The target is a Uma2 family endonuclease from Cyanophyceae.

Target sequence: MITGNYELAEHRVICKNVSWQIFEQLLTELGEDRSTRLAYDDGTLEIMTPLGPHENNNRFIERLIGAIADELNLTIKTFGSLTLKRETRLKGAEPDSCYYLQNEPLVRHKQTINLDHDPPPDLVLEIDITSGSLDKRPIYAALGVPELWRYNGQKL

Starting minibinder: MFVAYSIAKKILRALAKKGLIPKSYLKEYIQWLKDNKDENGLVDFKKFLEFLLEVMKKYKAEDFNQ

This is the structural model for those sequences.
Amino acid sequence: MITGNYELAEHRVICKNVSWQIFEQLLTELGEDRSTRLAYDDGTLEIMTPLGPHENNNRFIERLIGAIADELNLTIKTFGSLTLKRETRLKGAEPDSCYYLQNEPLVRHKQTINLDHDPPPDLVLEIDITSGSLDKRPIYAALGVPELWRYNGQKL
Amino acid sequence: MFVAYSIAKKILRALAKKGLIPKSYLKEYIQWLKDNKDENGLVDFKKFLEFLLEVMKKYKAEDFNQ
Repeated sequence: MITGNYELAEHRVICKNVSWQIFEQLLTELGEDRSTRLAYDDGTLEIMTPLGPHENNNRFIERLIGAIADELNLTIKTFGSLTLKRETRLKGAEPDSCYYLQNEPLVRHKQTINLDHDPPPDLVLEIDITSGSLDKRPIYAALGVPELWRYNGQKL
Repeated sequence: MFVAYSIAKKILRALAKKGLIPKSYLKEYIQWLKDNKDENGLVDFKKFLEFLLEVMKKYKAEDFNQ
């Protein structure tokens, strides 16, 4: 029996010396119906599997942001997690959730995002509670995302 | 990003009405806003969000669902 505060929030695996082509092939082979999140930075691949606590925090923050947007009469669109990538920069990531506010009118009717033709999210949320993670700041900077929130279970 | 105290107070009441934060502690939550607004009546939005998340974690921690 496990008692007290002994609960993992996510698992991460870091693979080095992974080509961009292998990263793209993994995205294709794993498909869209999965819980895992991939991130890639110039040969380094991260595979993250969220567990209950991770997903609970992600979902709650989304509900909170939605309720706040409603009270402020702000139009907001979320995709949850999208695959955001730029081959020319050898950088990509799938955030825990992402939000369009200022750019919402430009993506209002879209179901998928291609950064060659579409603007990036205005805000990305990354949850990182129990495991070390690949530094996402250079990735999202290269993808043009102006604001990144990283929640560690206590602070943003 | 900053939010006016009066608006943040409305947000707290709305969240309590929606069941996202406990209604029974609303007075204490409003006191937190008073204690954390600056001289211009503004509250740091990330700090406000961190506070809301902390409140909900304490509420969830006392409510064993599994």

Every structure and every effect on binding that we discuss is a computational prediction, not a measurement.

## Variant 1: I7D

We begin in the binder's first helix with I7D, which is predicted to strengthen binding. The isoleucine only grazes the target's Leu72, whereas the aspartate rests against it, and binder Ile11 now reaches Leu72 too. At the target's Phe60, binder Lys57 takes over from Met56. Aspartate is an unusual partner for leucine, so the gain may come from a shift in how the binder sits. This variant becomes the incumbent, the design we build on and compare against.

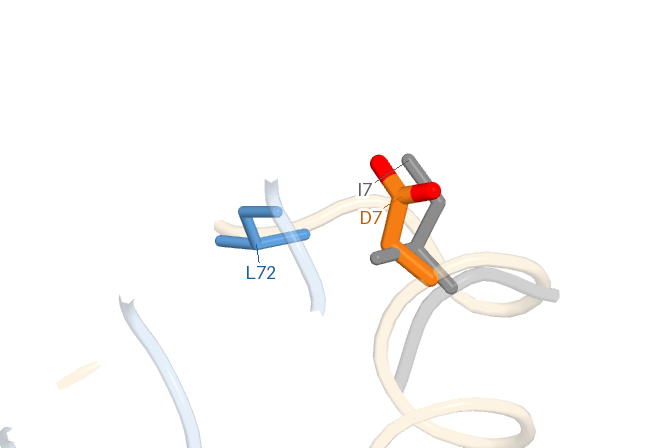
I7D beside target Leu72, with the old side chain in gray, the new one in orange and the target in blue. The close-ups each come from a single predicted structure, whose polar contacts are dashed; the text follows the consensus of the predictions, so the two can differ.

## Variant 2: D7N

At the same position, D7N is predicted to be neutral. Asparagine has nearly the shape of aspartate without the charge, and it touches the target's Leu72 as well. We can infer that the negative charge is not essential here. The incumbent keeps Asp7.

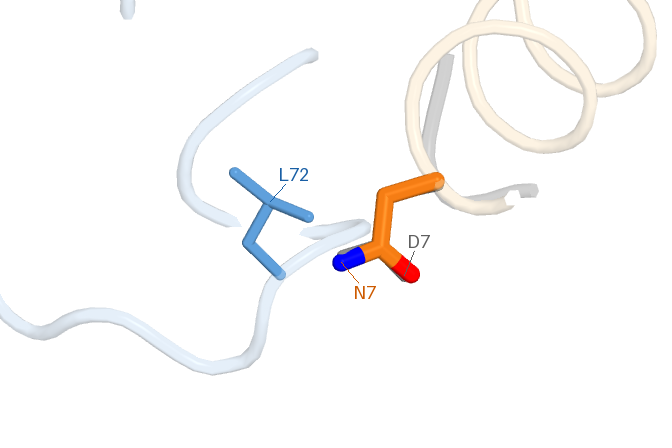
D7N beside target Leu72.

## Variant 3: I11D

One helical turn along, we try I11D, and this variant is expected to be a far weaker binder. Ile11 lies against the target's Ile68, Glu71 and Leu72; with aspartate, the binder cannot be placed reliably. The likely trouble is a negative charge pushed against hydrophobic side chains and a glutamate. Ile11 stays.

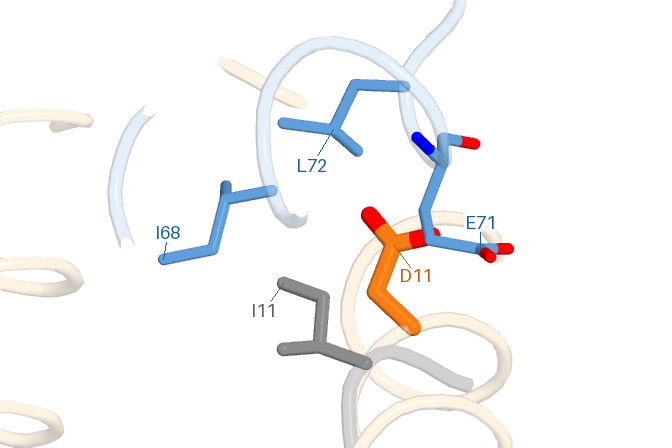
I11D with target Ile68, Glu71 and Leu72.

## Variant 4: K18F

Farther along the first helix comes K18F, and the modelled interface deteriorates sharply. In the incumbent, Lys18 only brushes the target's Ala67 and Asp70, and the variant gives us no trustworthy arrangement to inspect. Perhaps a flexible, positive side chain suits this acidic neighborhood better than a bulky ring, but such light contacts do not explain so large a loss. We keep the lysine.

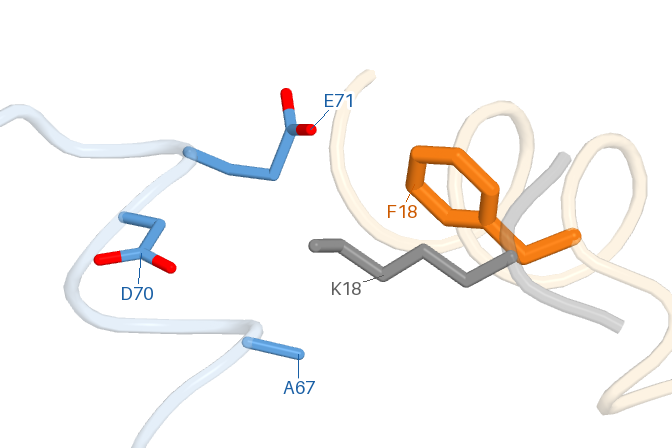
K18F near target Ala67, Asp70 and Glu71.

## Variant 5: K10F

The replacement K10F, in the same helix, is predicted to weaken binding. Either side chain touches the target's Glu71, so look at the rest of the binder. Lys18 gains a salt bridge to that glutamate, and Met56 regains target Phe60. However, Ile11 parts from target Glu71, Leu15 from target Leu64, and Glu50 no longer rests against target Leu156. These losses seem to outweigh the gains, and Lys10 remains.

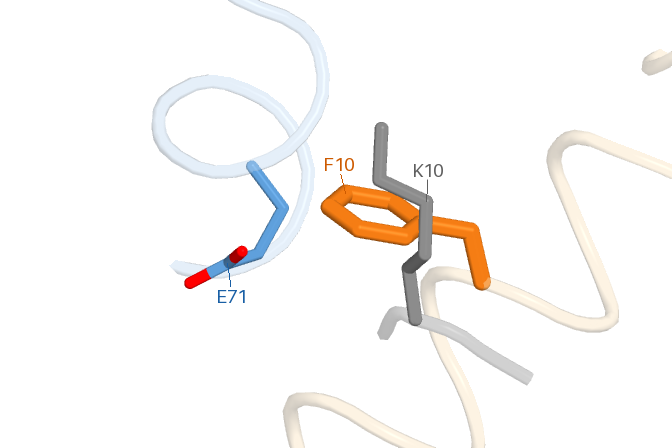
K10F beside target Glu71.

## Variant 6: K46M

Now we cross to the binder's third helix for K46M, which is predicted to be strongly deleterious. Lys46 lies along the target's Trp149 and Leu156, while the methionine variant has no dependable docked position. Methionine can mimic lysine's hydrocarbon stem, so the result suggests that the charged tip matters, although we see no salt bridge to the target. Lys46 is retained.

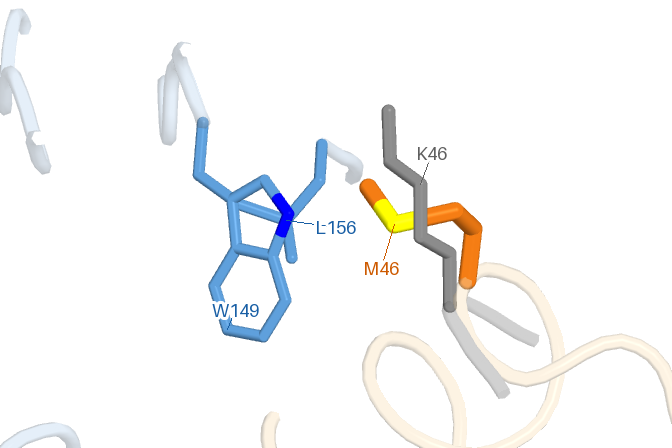
K46M with target Trp149 and Leu156.

## Variant 7: F45M

Next door, with F45M, the modelled interface improves. Phenylalanine touches the target's Ile68 and Trp149, and methionine keeps only Ile68. Elsewhere, binder Val3 meets target Leu72, and binder Leu20 meets target Arg63 and Leu64. In exchange, binder Met56 leaves target Leu64, and binder Lys57 gives up target Phe60 and a hydrogen bond to target Asn57. A slimmer, more flexible side chain may let the binder settle differently. This is our new incumbent.

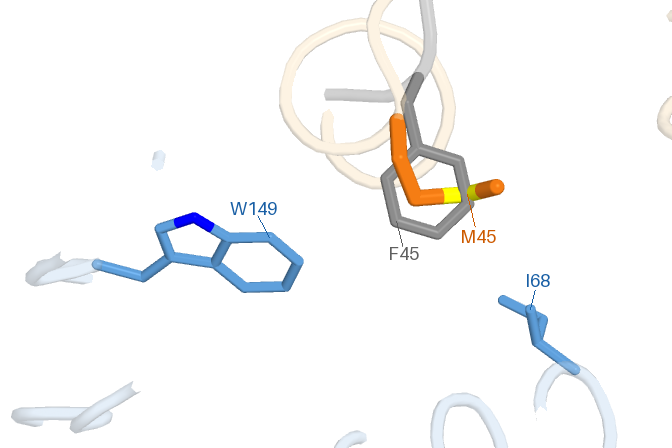
F45M with target Ile68 and Trp149.

## Variant 8: L20F and K57L

Here we pair L20F, in a binder loop, with K57L, in the third helix, and the result is expected to be a weaker binder. Phe20 keeps the target's Arg63 and Leu64 and adds Phe60 and Ala67. Leu57 loses lysine's hydrogen bond to the backbone of target Gly153 and only skims that residue and Gln154. The lost bond or the bulkier ring could be responsible; we cannot separate them. Neither is carried forward.

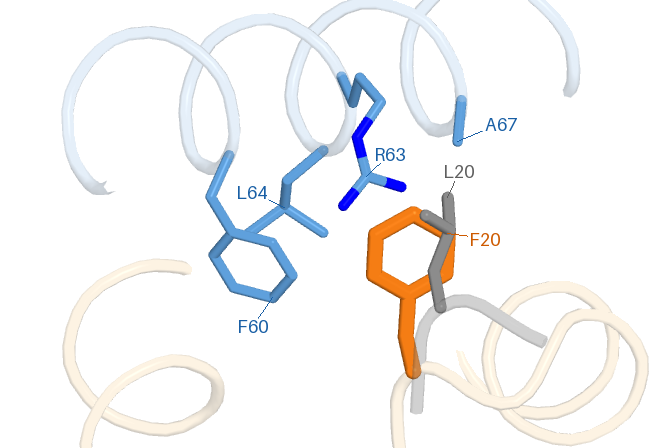
L20F with target Phe60, Arg63, Leu64 and Ala67.

## Variant 9: L15D

Back in the first helix, L15D is predicted to weaken binding greatly. Leu15 makes a hydrophobic contact with the target's Leu64, and with aspartate there, no convincing complex emerges. Taking a charged group out of water and setting it against leucine is costly, which is probably what we are seeing. We stay with Leu15.

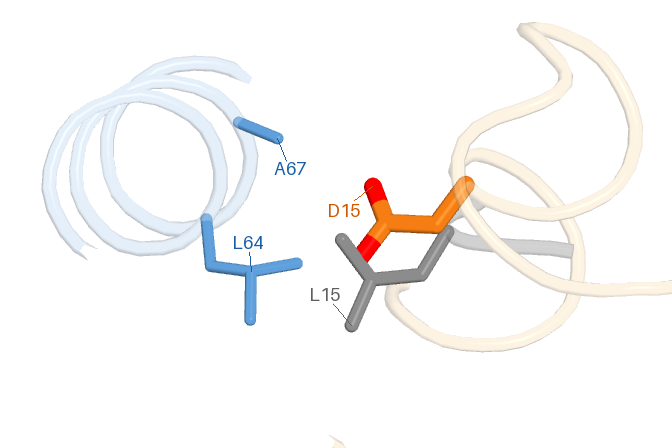
L15D near target Leu64 and Ala67.

## Variant 10: L53I

In the third helix, L53I is predicted to be deleterious. Leu53 nestles among the target's Phe60, Ile61, Leu64, Tyr151 and Leu156. Isoleucine keeps all but Leu64, which binder Leu20 also loses. Binder Lys57 gains a hydrogen bond to target Tyr151, and binder Leu49 reaches target Ile68, apparently without compensating. Isoleucine branches closer to the backbone and may fit this cluster less well. The incumbent stands.

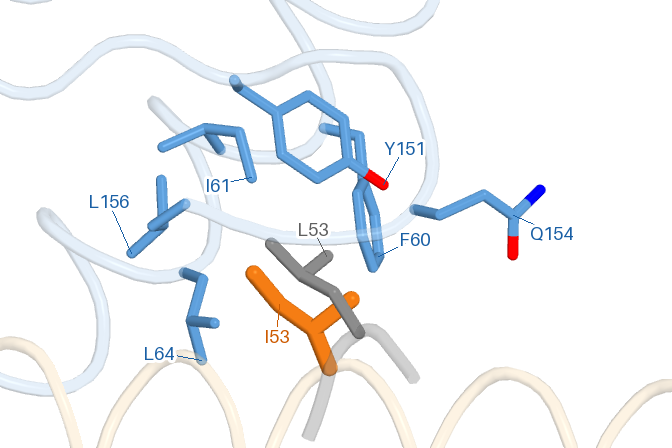
L53I among target Phe60, Ile61, Leu64, Tyr151 and Leu156.

## Variant 11: L20M

We return to the loop with L20M, and predicted binding is essentially unchanged. Leucine touches the target's Arg63 and Leu64, methionine only Leu64. Binder Met1 picks up target Glu147, binder Met56 picks up target Leu64, and target Ile68 trades binder Met45 for Leu49. These shifts appear to cancel, so the incumbent keeps its leucine.

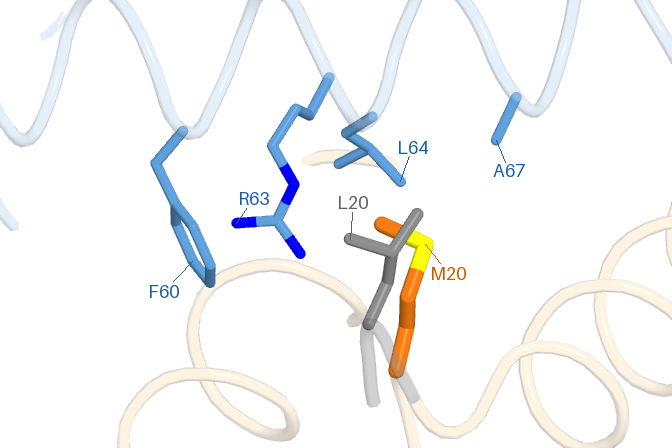
L20M with target Phe60, Arg63, Leu64 and Ala67.

## Variant 12: I11L

With I11L in the first helix, the modelled interface deteriorates severely. Leucine still touches the target's Ile68 and Glu71, but it misses Leu72, which isoleucine reaches. That loss alone may not account for the size of the effect. Taken with I11D, it suggests that this position needs isoleucine's particular shape as well as its hydrophobicity. Ile11 stays.

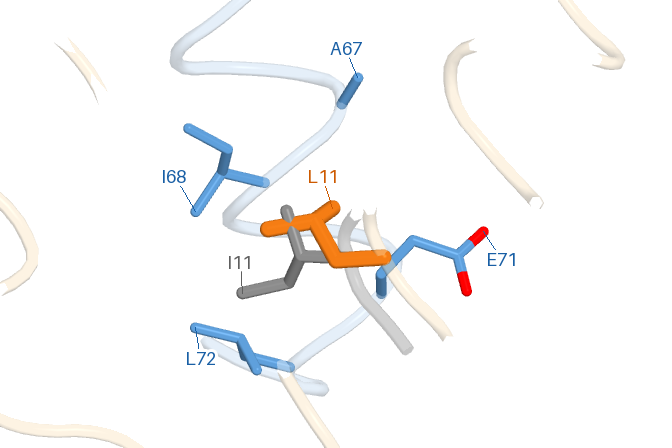
I11L with target Ala67, Ile68, Glu71 and Leu72.

## Variant 13: L12V and L20M

Combining L12V in the first helix with L20M in the loop is predicted to be beneficial. Neither leucine nor valine at position 12 touches the target consistently. Met20 keeps the target's Arg63 and Leu64 and adds Ala67. Binder Leu49 gains target Ile68, though it and binder Leu53 lose target Leu156.

Recall that L20M alone makes no predicted difference to this same incumbent. That points to Val12, by itself or together with Met20, perhaps acting through the binder's internal packing. Both replacements enter the incumbent.

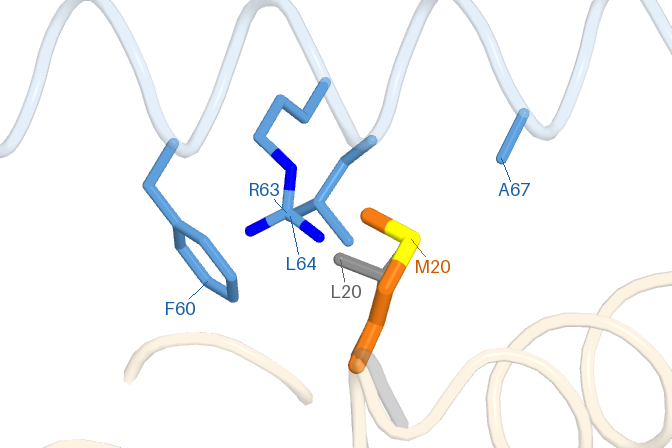
L20M, from the paired variant, with target Phe60, Arg63, Leu64 and Ala67.

## Variant 14: E50S

The third-helix replacement E50S gives what is expected to be a stronger binder. Glu50 lies against the target's Lys155 and Leu156 and hydrogen-bonds to the Leu156 backbone. Serine lets go of Lys155 but keeps both interactions with Leu156. Binder Glu54 now meets target Lys155 and binder Leu53 recovers target Leu156, while binder Met20 loses target Ala67. Plausibly, the short side chain lets its neighbors approach this target loop. Ser50 joins the incumbent.

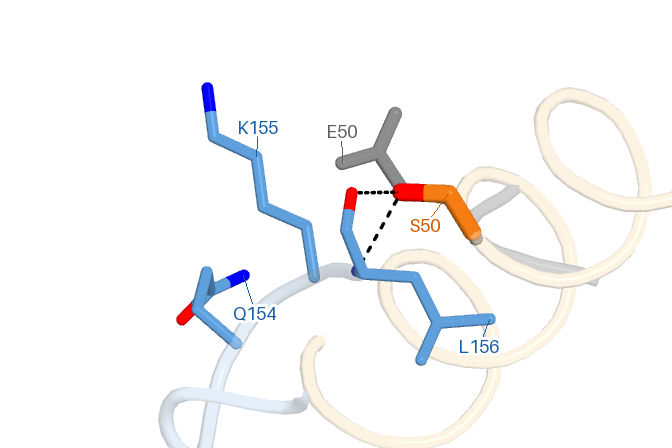
E50S beside target Gln154, Lys155 and Leu156.

## Variant 15: L53I

On this new background we revisit L53I, and it is predicted to weaken binding. Isoleucine holds the target's Ile61 and Tyr151 and gains Leu64, but gives up Phe60 and Leu156. Binder Glu54 leaves target Lys155, while binder Met1 touches target Trp149 and hydrogen-bonds through its backbone to target Glu147. The contacts differ from last time, yet both tests suggest that leucine's shape fits better. Leu53 remains.

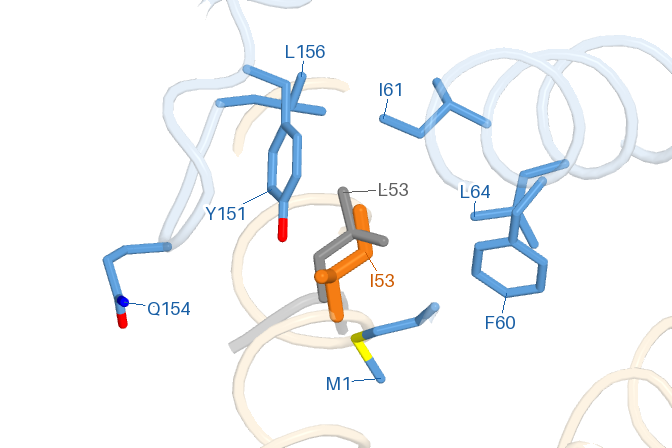
L53I with target Phe60, Ile61, Leu64, Tyr151 and Leu156.

## Variant 16: S50N

Next is S50N, and the modelled interface deteriorates. Asparagine preserves the hydrogen bond to the target's Leu156 backbone and touches Lys155, much as glutamate does. The surrounding contacts revert too: binder Leu53 loses target Leu156, binder Glu54 loses target Lys155, and binder Met20 regains target Ala67. Since glutamate, asparagine and serine all make the bond, serine's advantage is probably its small size. We keep it.

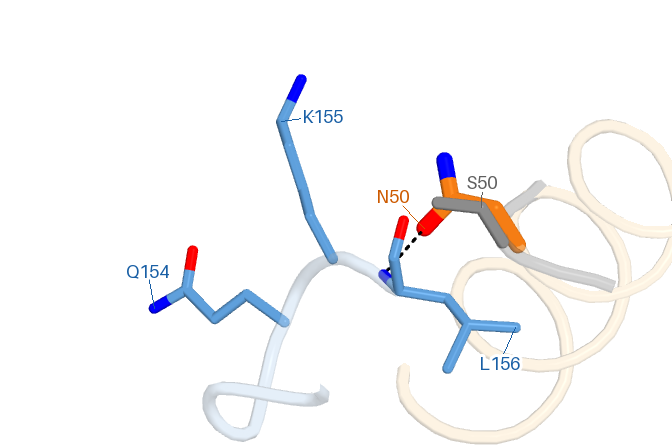
S50N beside target Gln154, Lys155 and Leu156.

## Variant 17: M45F and L49I

Together, M45F and L49I in the third helix are predicted to be deleterious. Phe45 keeps the target's Ile68 and recovers Trp149. Ile49 keeps the target's Trp149 and gains Leu156, but loses Leu64 and Ile68. Binder Met20 reaches target Ala67, while binder Val3 leaves target Leu72. Restoring phenylalanine may undo the earlier gain, but L49I is never tested alone, so we cannot apportion the loss. Neither is adopted.

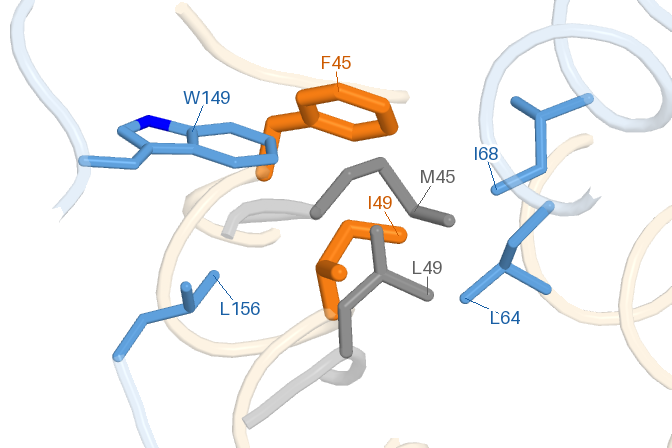
M45F and L49I with target Leu64, Ile68, Trp149 and Leu156.

## The final design

The best design overall is variant 14, which carries I7D, L12V, L20M, F45M and E50S. Its interface is modelled with confidence, and it is expected to be a much stronger binder than the starting design.

Final sequence: MFVAYSDAKKIVRALAKKGMIPKSYLKEYIQWLKDNKDENGLVDMKKFLSFLLEVMKKYKAEDFNQ

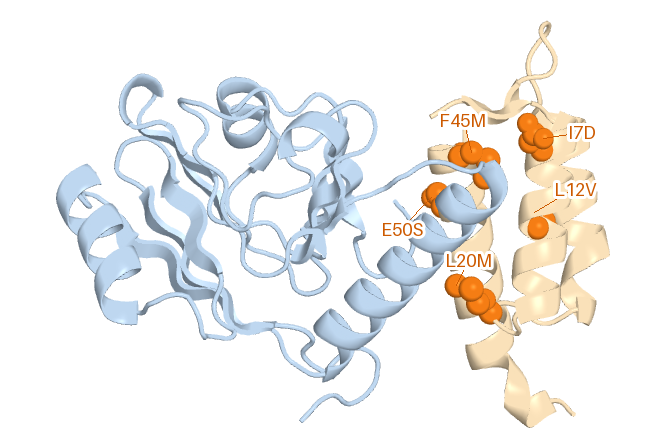
The whole final complex, with the target in pale blue, the binder in pale orange and the side chains that differ from the start as orange spheres.

So what does this target want? The predictions favor closely fitted hydrophobic side chains along its helical face, from Phe60 to Leu72. From the binder's first helix, Ile11 covers target Ile68, Glu71 and Leu72, and Leu15 covers target Leu64. From the third, Leu49 and Leu53 bridge that face to the target's Trp149 and Tyr151.

Around this core, they favor flexible methionine over phenylalanine at binder position 45, and a small serine at 50 to hydrogen-bond with the target's Leu156 backbone. Aspartate or asparagine suits position 7, and Val12 is favored in company with Met20.

As for what to avoid, the predictions argue against aspartate at binder positions 11 and 15, phenylalanine in place of Lys10 or Lys18, and methionine in place of Lys46. They also caution us against treating leucine and isoleucine as interchangeable: modelled binding is stronger with isoleucine at 11 and leucine at 53.